# Substitutions in a minibinder against a DUF3244 protein

The target was the DUF3244 domain-containing protein of Phocaeicola faecicola.

Target sequence: MKKQVLFSLLFSLLTLISADAQTFFTIENNWKNTSNKDRNSPLLSIEKGQLTISSDKTIEGLCIKIKDTTGHLISQEEICLAANSPHLIPTETLSPGKYLVEIRKGDNYILGYLEK

Starting binder sequence: SPLERLRDSQEEYMEWSKMLKKTVKKIKKVVEKGELTDKDVDELIDMLRDLLKKRDNILKEYGGPDVIAFFKYMYENHASEYVLKLMALIIAEN

The two are predicted to dock like this:
Amino acid sequence: MKKQVLFSLLFSLLTLISADAQTFFTIENNWKNTSNKDRNSPLLSIEKGQLTISSDKTIEGLCIKIKDTTGHLISQEEICLAANSPHLIPTETLSPGKYLVEIRKGDNYILGYLEK
Amino acid sequence: SPLERLRDSQEEYMEWSKMLKKTVKKIKKVVEKGELTDKDVDELIDMLRDLLKKRDNILKEYGGPDVIAFFKYMYENHASEYVLKLMALIIAEN
């Protein structure tokens, strides 16, 4: 009886189907907050096929890497991300497929998943 | 604002991913010992109910193709192997 409930709950994890569209989401966020009142992490978003990164604070020496799902580096840039000035991450030359987008400053990092 | 709402959704589904990984660790331990005790069943039911409730709340508040794709990605990459093995264990015991 309880095992049937457990089985049903496990099955419920299976049931989502995404629409075919370009998607982006964060899969890891290890960006340290130095104050409870500050959100220091940059934010990635995609709109009309354009991937952008923005932040409320200026971040110098921000490294942006795009890798395939096997970990091979495809592109890399280092920028100074000005506060409230979104930066366009070049993705137009990427073929359709699955990519990891790594945003890093020192030990702080965010890992995103991009499907074109 | 749209950007604040996007950041809020990312915080929520990142919290959910931590709940999933904790649940999968428990499932893996049960699968590896090869036996599903009454205590294991009770604990997993509670964990899965919390996990599914949180998922449903995120979808209700922030639903969209990106969030749905996130849940599918997390299941496929972090959960599917051990969820299927536990389902097989339940079938084998019945």

All structures and outcomes below are predictions from a structural model, plausible but unverified by measurement.

1. The first round tested p.Tyr75Trp in the binder's third helix, where tyrosine lay against target Leu13 and Leu14. Set against the starting design, the variant showed superior predicted binding and became the parent sequence. Tryptophan met the same leucines, and its broader ring probably covered their nonpolar surface more fully.

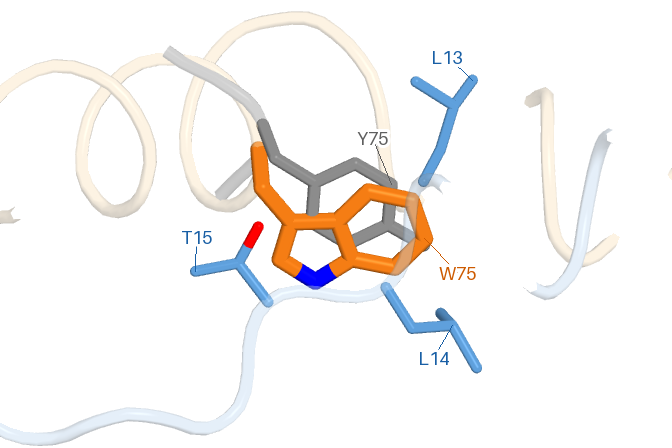
The p.Tyr75Trp site with target Leu13, Leu14 and Thr15, showing the old side chain in gray, the new in orange and target residues in blue. Only one of the repeated predictions is pictured each time, with dashes for its possible hydrogen bonds; the text counts only contacts that most of the models share.

2. The substitutions p.Glu11Tyr and p.Ala69Met were made together. Glu11, in the first helix, had formed a salt bridge with target Arg39; Ala69, in the third, had touched target Thr23 and Phe25. Predicted affinity did not depart from that of the parent sequence, which was retained. Tyr11 rested on target Lys37 and Met69 additionally reached target Ala19, while binder Asp66 lost its contacts. Gains and losses may have cancelled.

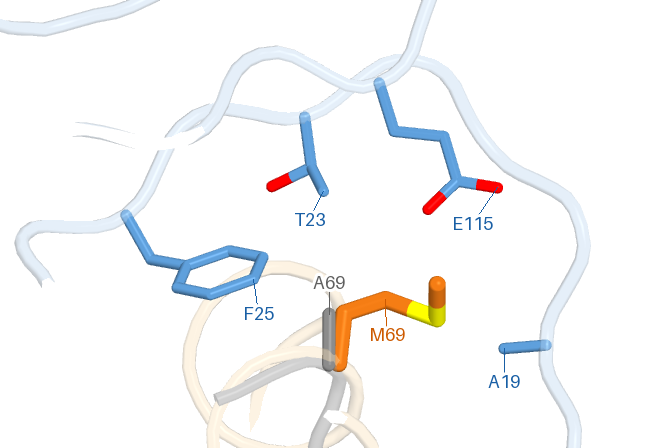
The p.Ala69Met site with target Ala19, Thr23, Phe25 and Glu115.

3. Next, p.Ala69Met was made alone, again replacing the small residue against target Thr23 and Phe25. Modelled binding was essentially unchanged, and the substitution was not kept. Methionine again reached target Ala19, but binder Asp66 lost target Thr23 and Phe24, perhaps offsetting the added packing. Comparison with round 2 suggested that the Glu11 salt bridge mattered little.

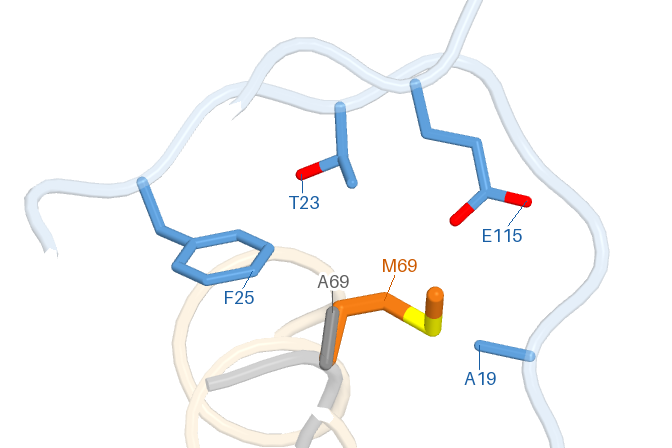
The p.Ala69Met substitution beside target Ala19, Thr23 and Phe25.

4. In the second helix, p.Asp38Glu altered a residue without steady target contact, and p.Arg49Gln altered one lying against target Leu9. Checked in silico, the pair looked like a downgrade and was dropped. Glu38 only grazed target Lys2, and Gln49 still met Leu9, so the contacts did not explain the decline.

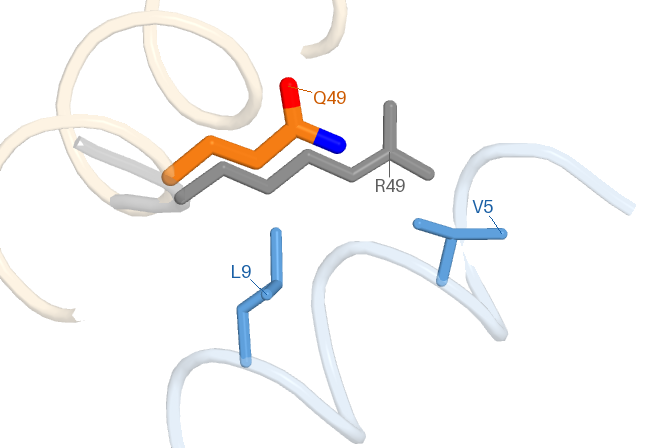
The p.Arg49Gln site with target Val5 and Leu9.

5. The pair p.Arg7Glu and p.Glu11Tyr changed the first helix. Arg7 had packed against target Leu43 and the like-charged Arg39, and hydrogen-bonded to the target Ser41 backbone; Glu11 had paired with Arg39. The predicted verdict was reduced binding, and the parent sequence stood. Glu7 gained a salt bridge to Arg39 but lost the hydrogen bond, while Tyr11 had no steady partner. Since p.Glu11Tyr had been tolerated in round 2, the lost backbone bond was a plausible cause.

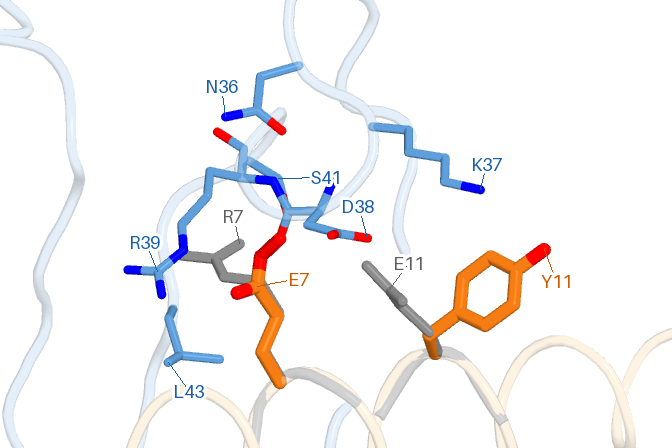
The p.Arg7Glu and p.Glu11Tyr sites with target Lys37, Arg39, Ser41 and Leu43.

6. The substitution p.Leu6Met replaced a first-helix residue resting on target Leu43 and Ser45, while p.Pro65Ala replaced a third-helix residue against target Ala21. With both swapped in, the binder was predicted to be weaker, and neither was kept. Met6 retained only Ser45, Ala65 brushed target Asp20, and binder Asp66 lost its contacts. Branched leucine may have fitted the target strand better, or rigid proline may have positioned its neighbour.

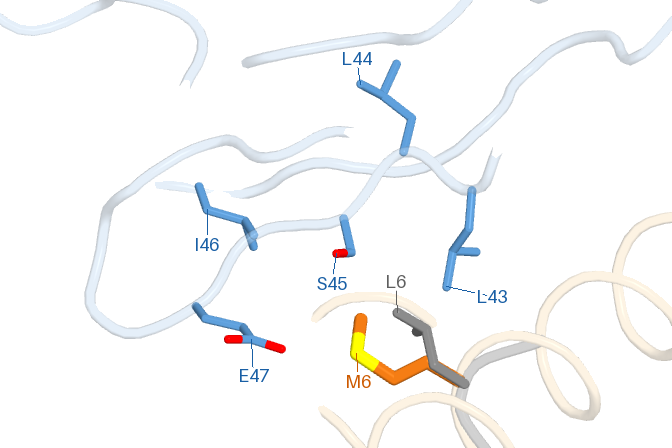
The p.Leu6Met site with target Leu43, Leu44 and Ser45.

7. The third helix received p.Asp66Asn and p.Ile90Val. Asp66 had touched target Thr23 and hydrogen-bonded to the target Phe24 backbone; Ile90 had contacted target Leu6 and Phe7. Set against the parent sequence, the variant was superior in predicted binding and replaced it. Asn66 kept the backbone bond, and Val90 met target Lys3 and Phe7. A neutral amide may have been cheaper to bury than a carboxylate, although either substitution could have supplied the gain.

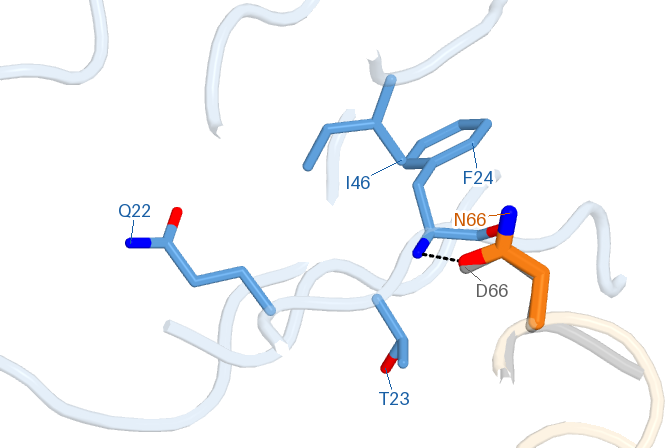
The p.Asp66Asn site with target Gln22, Thr23 and Phe24.

8. The single substitution p.Arg55Leu replaced a second-helix residue that hydrogen-bonded to the target Ser12 backbone. Predicted affinity declined sharply, and arginine was retained. The model could no longer place the binder reliably. Leucine has neither arginine's reach nor a side-chain donor, suggesting that this polar link helped to locate the binder on the target helix.

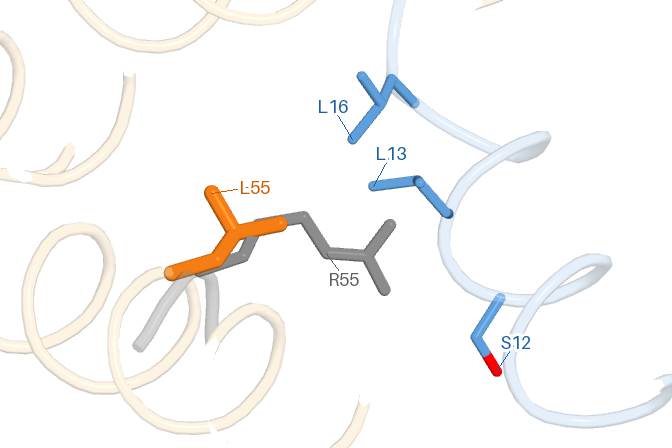
The p.Arg55Leu site with target Ser12, Leu13 and Leu16.

9. This round combined p.Tyr13Ser with p.Arg55Val. Tyr13, in the first helix, had covered target Phe25 and Thr26 and hydrogen-bonded to the Thr26 backbone; Arg55 had bonded to target Ser12. Modelled binding was greatly reduced, and the pair was discarded. Ser13 made no steady contact, Val55 merely skimmed target Leu16, and binder Gln10 lost target Thr26. Both replacements were probably too short to reach the original partners.

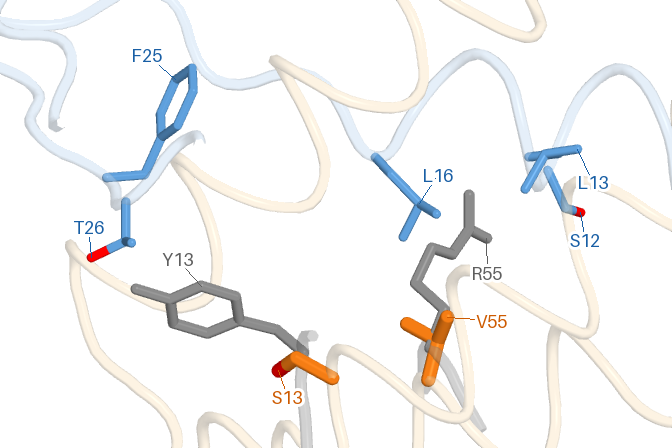
The p.Tyr13Ser and p.Arg55Val sites with target Ser12, Leu16, Phe25 and Thr26.

10. Aromatic rings were introduced by p.Leu6Phe and p.Leu44Phe. Binder Leu6 had rested on target Leu43 and Ser45, while binder Leu44, in the second helix, had scarcely reached target Leu6. In silico, this looked like a major downgrade, and the parent sequence was kept. Phe44 packed against target Leu6, but binder Phe6 lost Leu43 and binder Tyr13 lost its hold on target Thr26. The added bulk may have displaced the first helix.

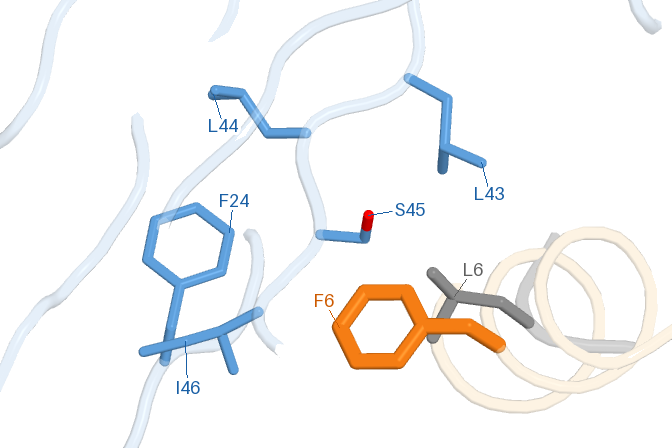
The p.Leu6Phe site with target Phe24, Leu43 and Ser45.

11. The substitution p.Tyr13Gln alone replaced the residue that packed against target Phe25 and Thr26 and bonded to the Thr26 backbone. The computed verdict was reduced binding, so tyrosine stayed. Glutamine only grazed Phe25, and new contacts by binder Met14 and Met74 did not compensate. A flexible amide apparently could not replace a ring that offered both a flat surface and a well-placed hydroxyl.

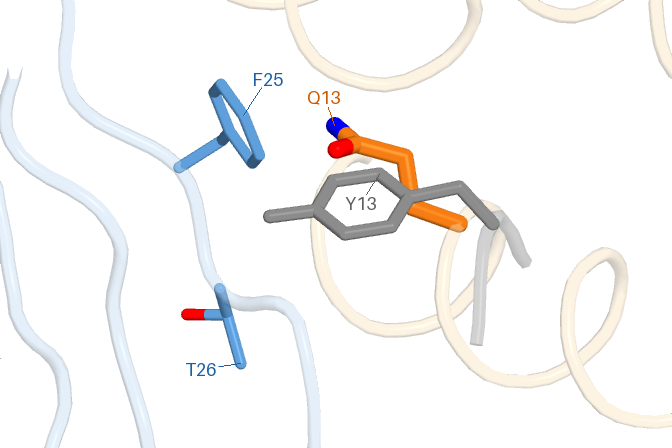
The p.Tyr13Gln site with target Phe25 and Thr26.

12. The substitutions p.Leu51Phe and p.Tyr73Phe changed a second-helix residue against target Leu13 and a third-helix residue against target Phe25, Ile27 and Tyr113. Together they gave a far weaker predicted binder and were rejected. Both phenylalanines kept those partners, although binder Gln10 and Tyr13 each lost an interaction with target Thr26. The contacts did not reveal whether added bulk or the missing hydroxyl was responsible.

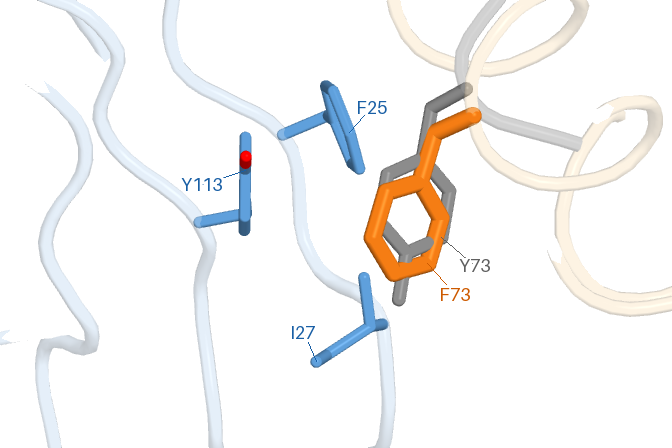
The p.Tyr73Phe site with target Phe25, Ile27 and Tyr113.

13. Here p.Met14Gln accompanied p.Pro65Ala. Met14, in the first helix, had stretched across target Thr26, Ile27 and Glu28, while Pro65 now only brushed target Ala19 and Thr23. The variant proved far inferior to the parent sequence in predicted binding and was dropped. Gln14 bonded to the Thr26 backbone but lost the packing, binder Tyr13 lost Thr26, and Ala65 remained peripheral. The amide may have competed with Tyr13, though losing proline could also have contributed.

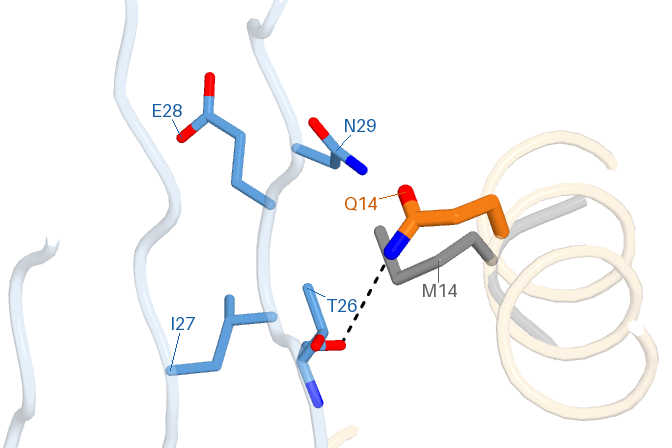
The p.Met14Gln site with target Thr26, Ile27 and Glu28.

14. The pair p.Arg7Gln and p.Asn94Tyr altered opposite ends of the binder. Arg7 had hydrogen-bonded to target Ser41 and packed against target Arg39 and Leu43; the terminal Asn94 had lightly touched target Lys3. Predicted affinity declined, and neither substitution was kept. Gln7 preserved the packing without the hydrogen bonds, and Tyr94 met target Gln4. As in round 5, a shorter residue at position 7 missed Ser41, a possible common cause.

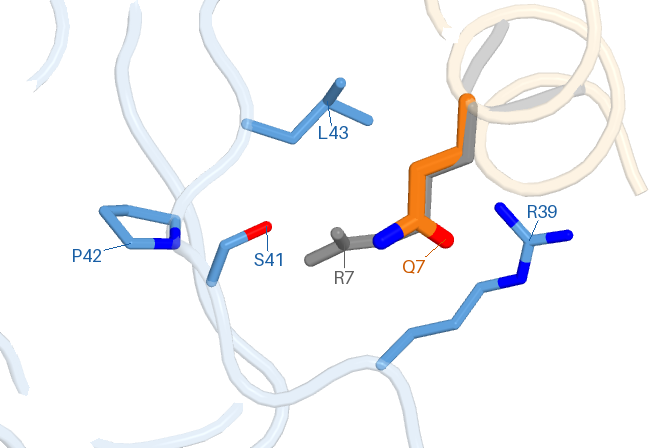
The p.Arg7Gln site with target Arg39, Ser41 and Leu43.

15. The third helix received p.Asn66Leu and p.Tyr73Leu. Asn66 had bonded to the target Phe24 backbone, and Tyr73 had contacted target Phe25, Ile27 and Tyr113. Modelled binding fell steeply, and the parent sequence stood. Neither leucine held a steady contact, and the binder shifted, gaining contacts around target Leu13 and Leu14 while losing target Leu43 and Ser45. Hydrophobicity alone apparently could not replace the amide and the ring together.

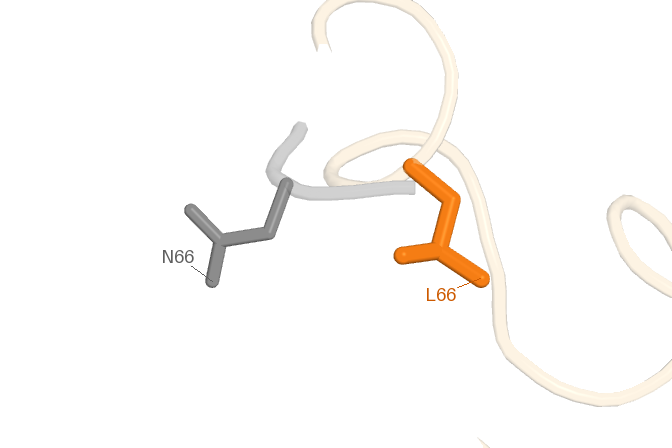
The p.Asn66Leu site, with the old binder laid onto the new pose and no target residue near enough to draw.

16. The substitutions p.Arg49Gln and p.Ala69Met were combined, replacing the arginine against target Leu9 and the alanine against target Thr23 and Phe25. Checked in silico, the pair looked like an upgrade and entered the parent sequence. Gln49 kept Leu9, while Met69 added target Ser18 and Ala19 to alanine's partners. Methionine may have fitted better now that position 66 held asparagine, but neither substitution was tested alone on this background.

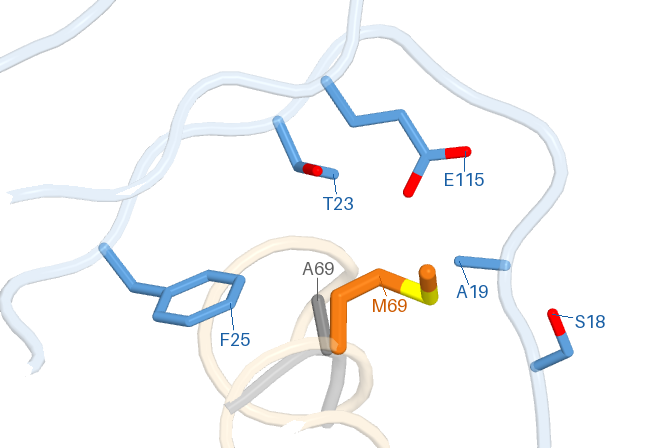
The p.Ala69Met site with target Ser18, Ala19, Thr23 and Phe25.

17. The single substitution p.Leu86Asn changed a third-helix residue lying against target Leu10. The predicted verdict was severely reduced binding, and leucine was retained. No dependable arrangement of the complex emerged. An amide in this nonpolar site would probably have lacked hydrogen-bond partners, and might also have disturbed the binder's own packing.

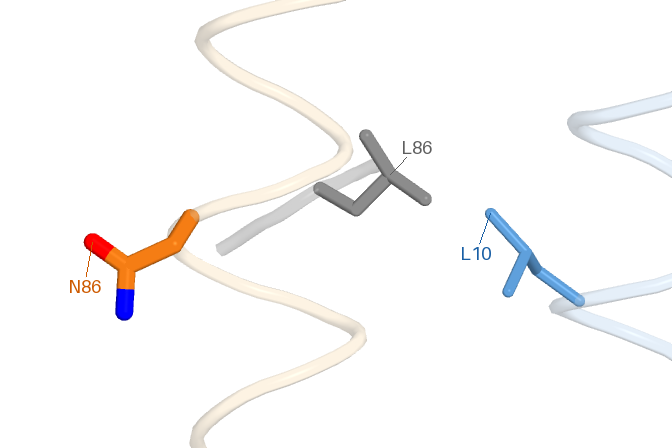
The p.Leu86Asn site with target Leu10.

18. The substitutions p.Phe70Ala and p.Tyr73His changed third-helix residues that shared target Phe25, with Tyr73 also meeting target Ile27 and Tyr113. With both swapped in, the binder was expected to be much weaker, and they were discarded. Its position on the target became uncertain. Removing one ring and making the other smaller and more polar probably dismantled the aromatic cluster around Phe25.

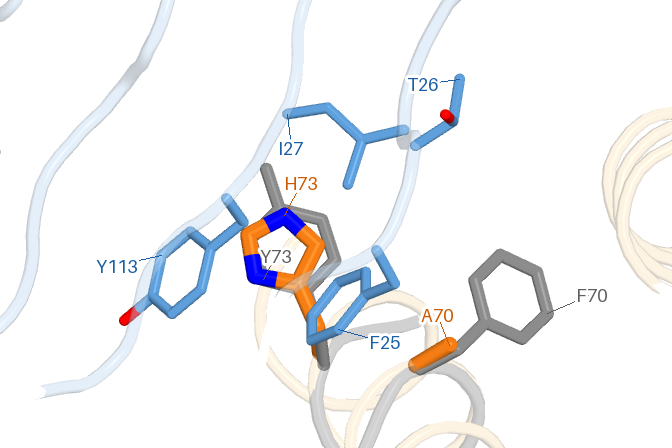
The p.Tyr73His and p.Phe70Ala sites with target Phe25, Ile27 and Tyr113, the variant laid onto the earlier design's pose.

19. This round paired p.Tyr13Leu with p.Val90Ile. Tyr13 had engaged target Phe25 and Thr26, including the Thr26 backbone, and Val90 had touched target Lys3 and Phe7. Set against the parent sequence, the variant was far inferior in predicted binding and was not adopted. Binder Leu13 made no steady contact, while Ile90 traded Lys3 for target Leu6. Losing tyrosine probably contributed, as in round 11, although the reversal at position 90 may have added to the cost.

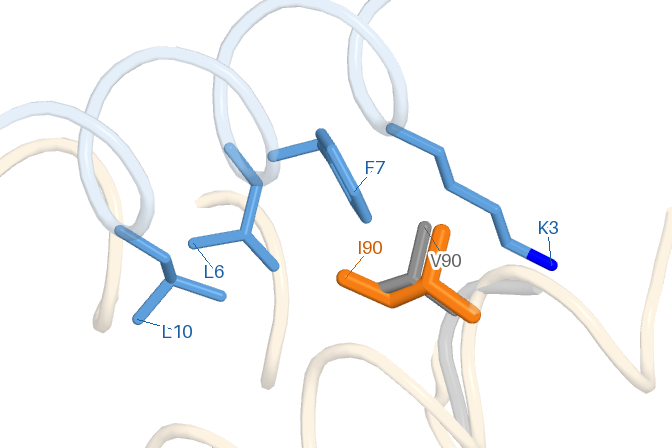
The p.Val90Ile site with target Lys3, Leu6, Phe7 and Leu10.

The best design came from round 16 and carried p.Arg49Gln, p.Asp66Asn, p.Ala69Met, p.Tyr75Trp and p.Ile90Val. It was predicted to bind far better than the starting design, with a confidently modelled interface.

Final binder sequence: SPLERLRDSQEEYMEWSKMLKKTVKKIKKVVEKGELTDKDVDELIDMLQDLLKKRDNILKEYGGPNVIMFFKYMWENHASEYVLKLMALVIAEN

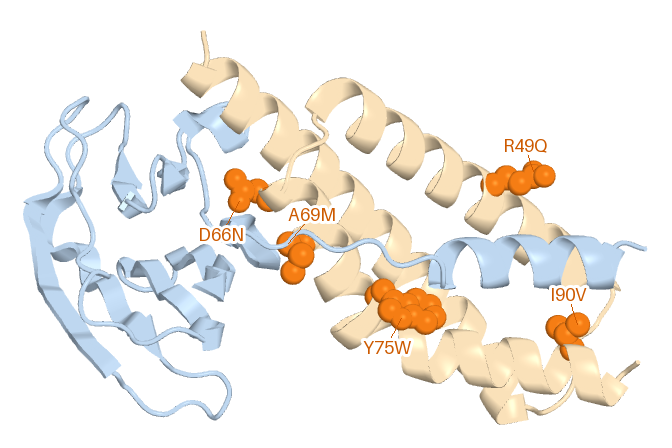
The final complex, with the target in pale blue, the binder in pale orange and side chains differing from the start as orange spheres.

The predictions favored a nonpolar surface against the target's N-terminal helix. Binder Ile45, Leu48, Leu52, Leu86, Met87 and Val90 covered the stretch from target Leu6 to Leu13, with the broad Trp75 over target Leu13 and Leu14. Against the target strands, they favored aromatic binder Tyr13, Phe70 and Tyr73 around target Phe25, binder Met14 along target Thr26 to Glu28, and binder Leu6 against target Leu43. Binder Gln49 and Met69 were favored as a pair, as were Asn66 and Val90.

The favored designs also kept polar side chains able to reach the target backbone: binder Arg7 to Ser41, Tyr13 to Thr26, Arg55 to Ser12 and Asn66 to Phe24. Single substitutions gave the clearest warnings, against leucine at binder position 55, glutamine at 13 and asparagine at 86. Paired substitutions argued more tentatively against adding bulk at positions 6, 44 and 51, trimming the rings at 70 and 73, or trading a backbone hydrogen bond for a salt bridge.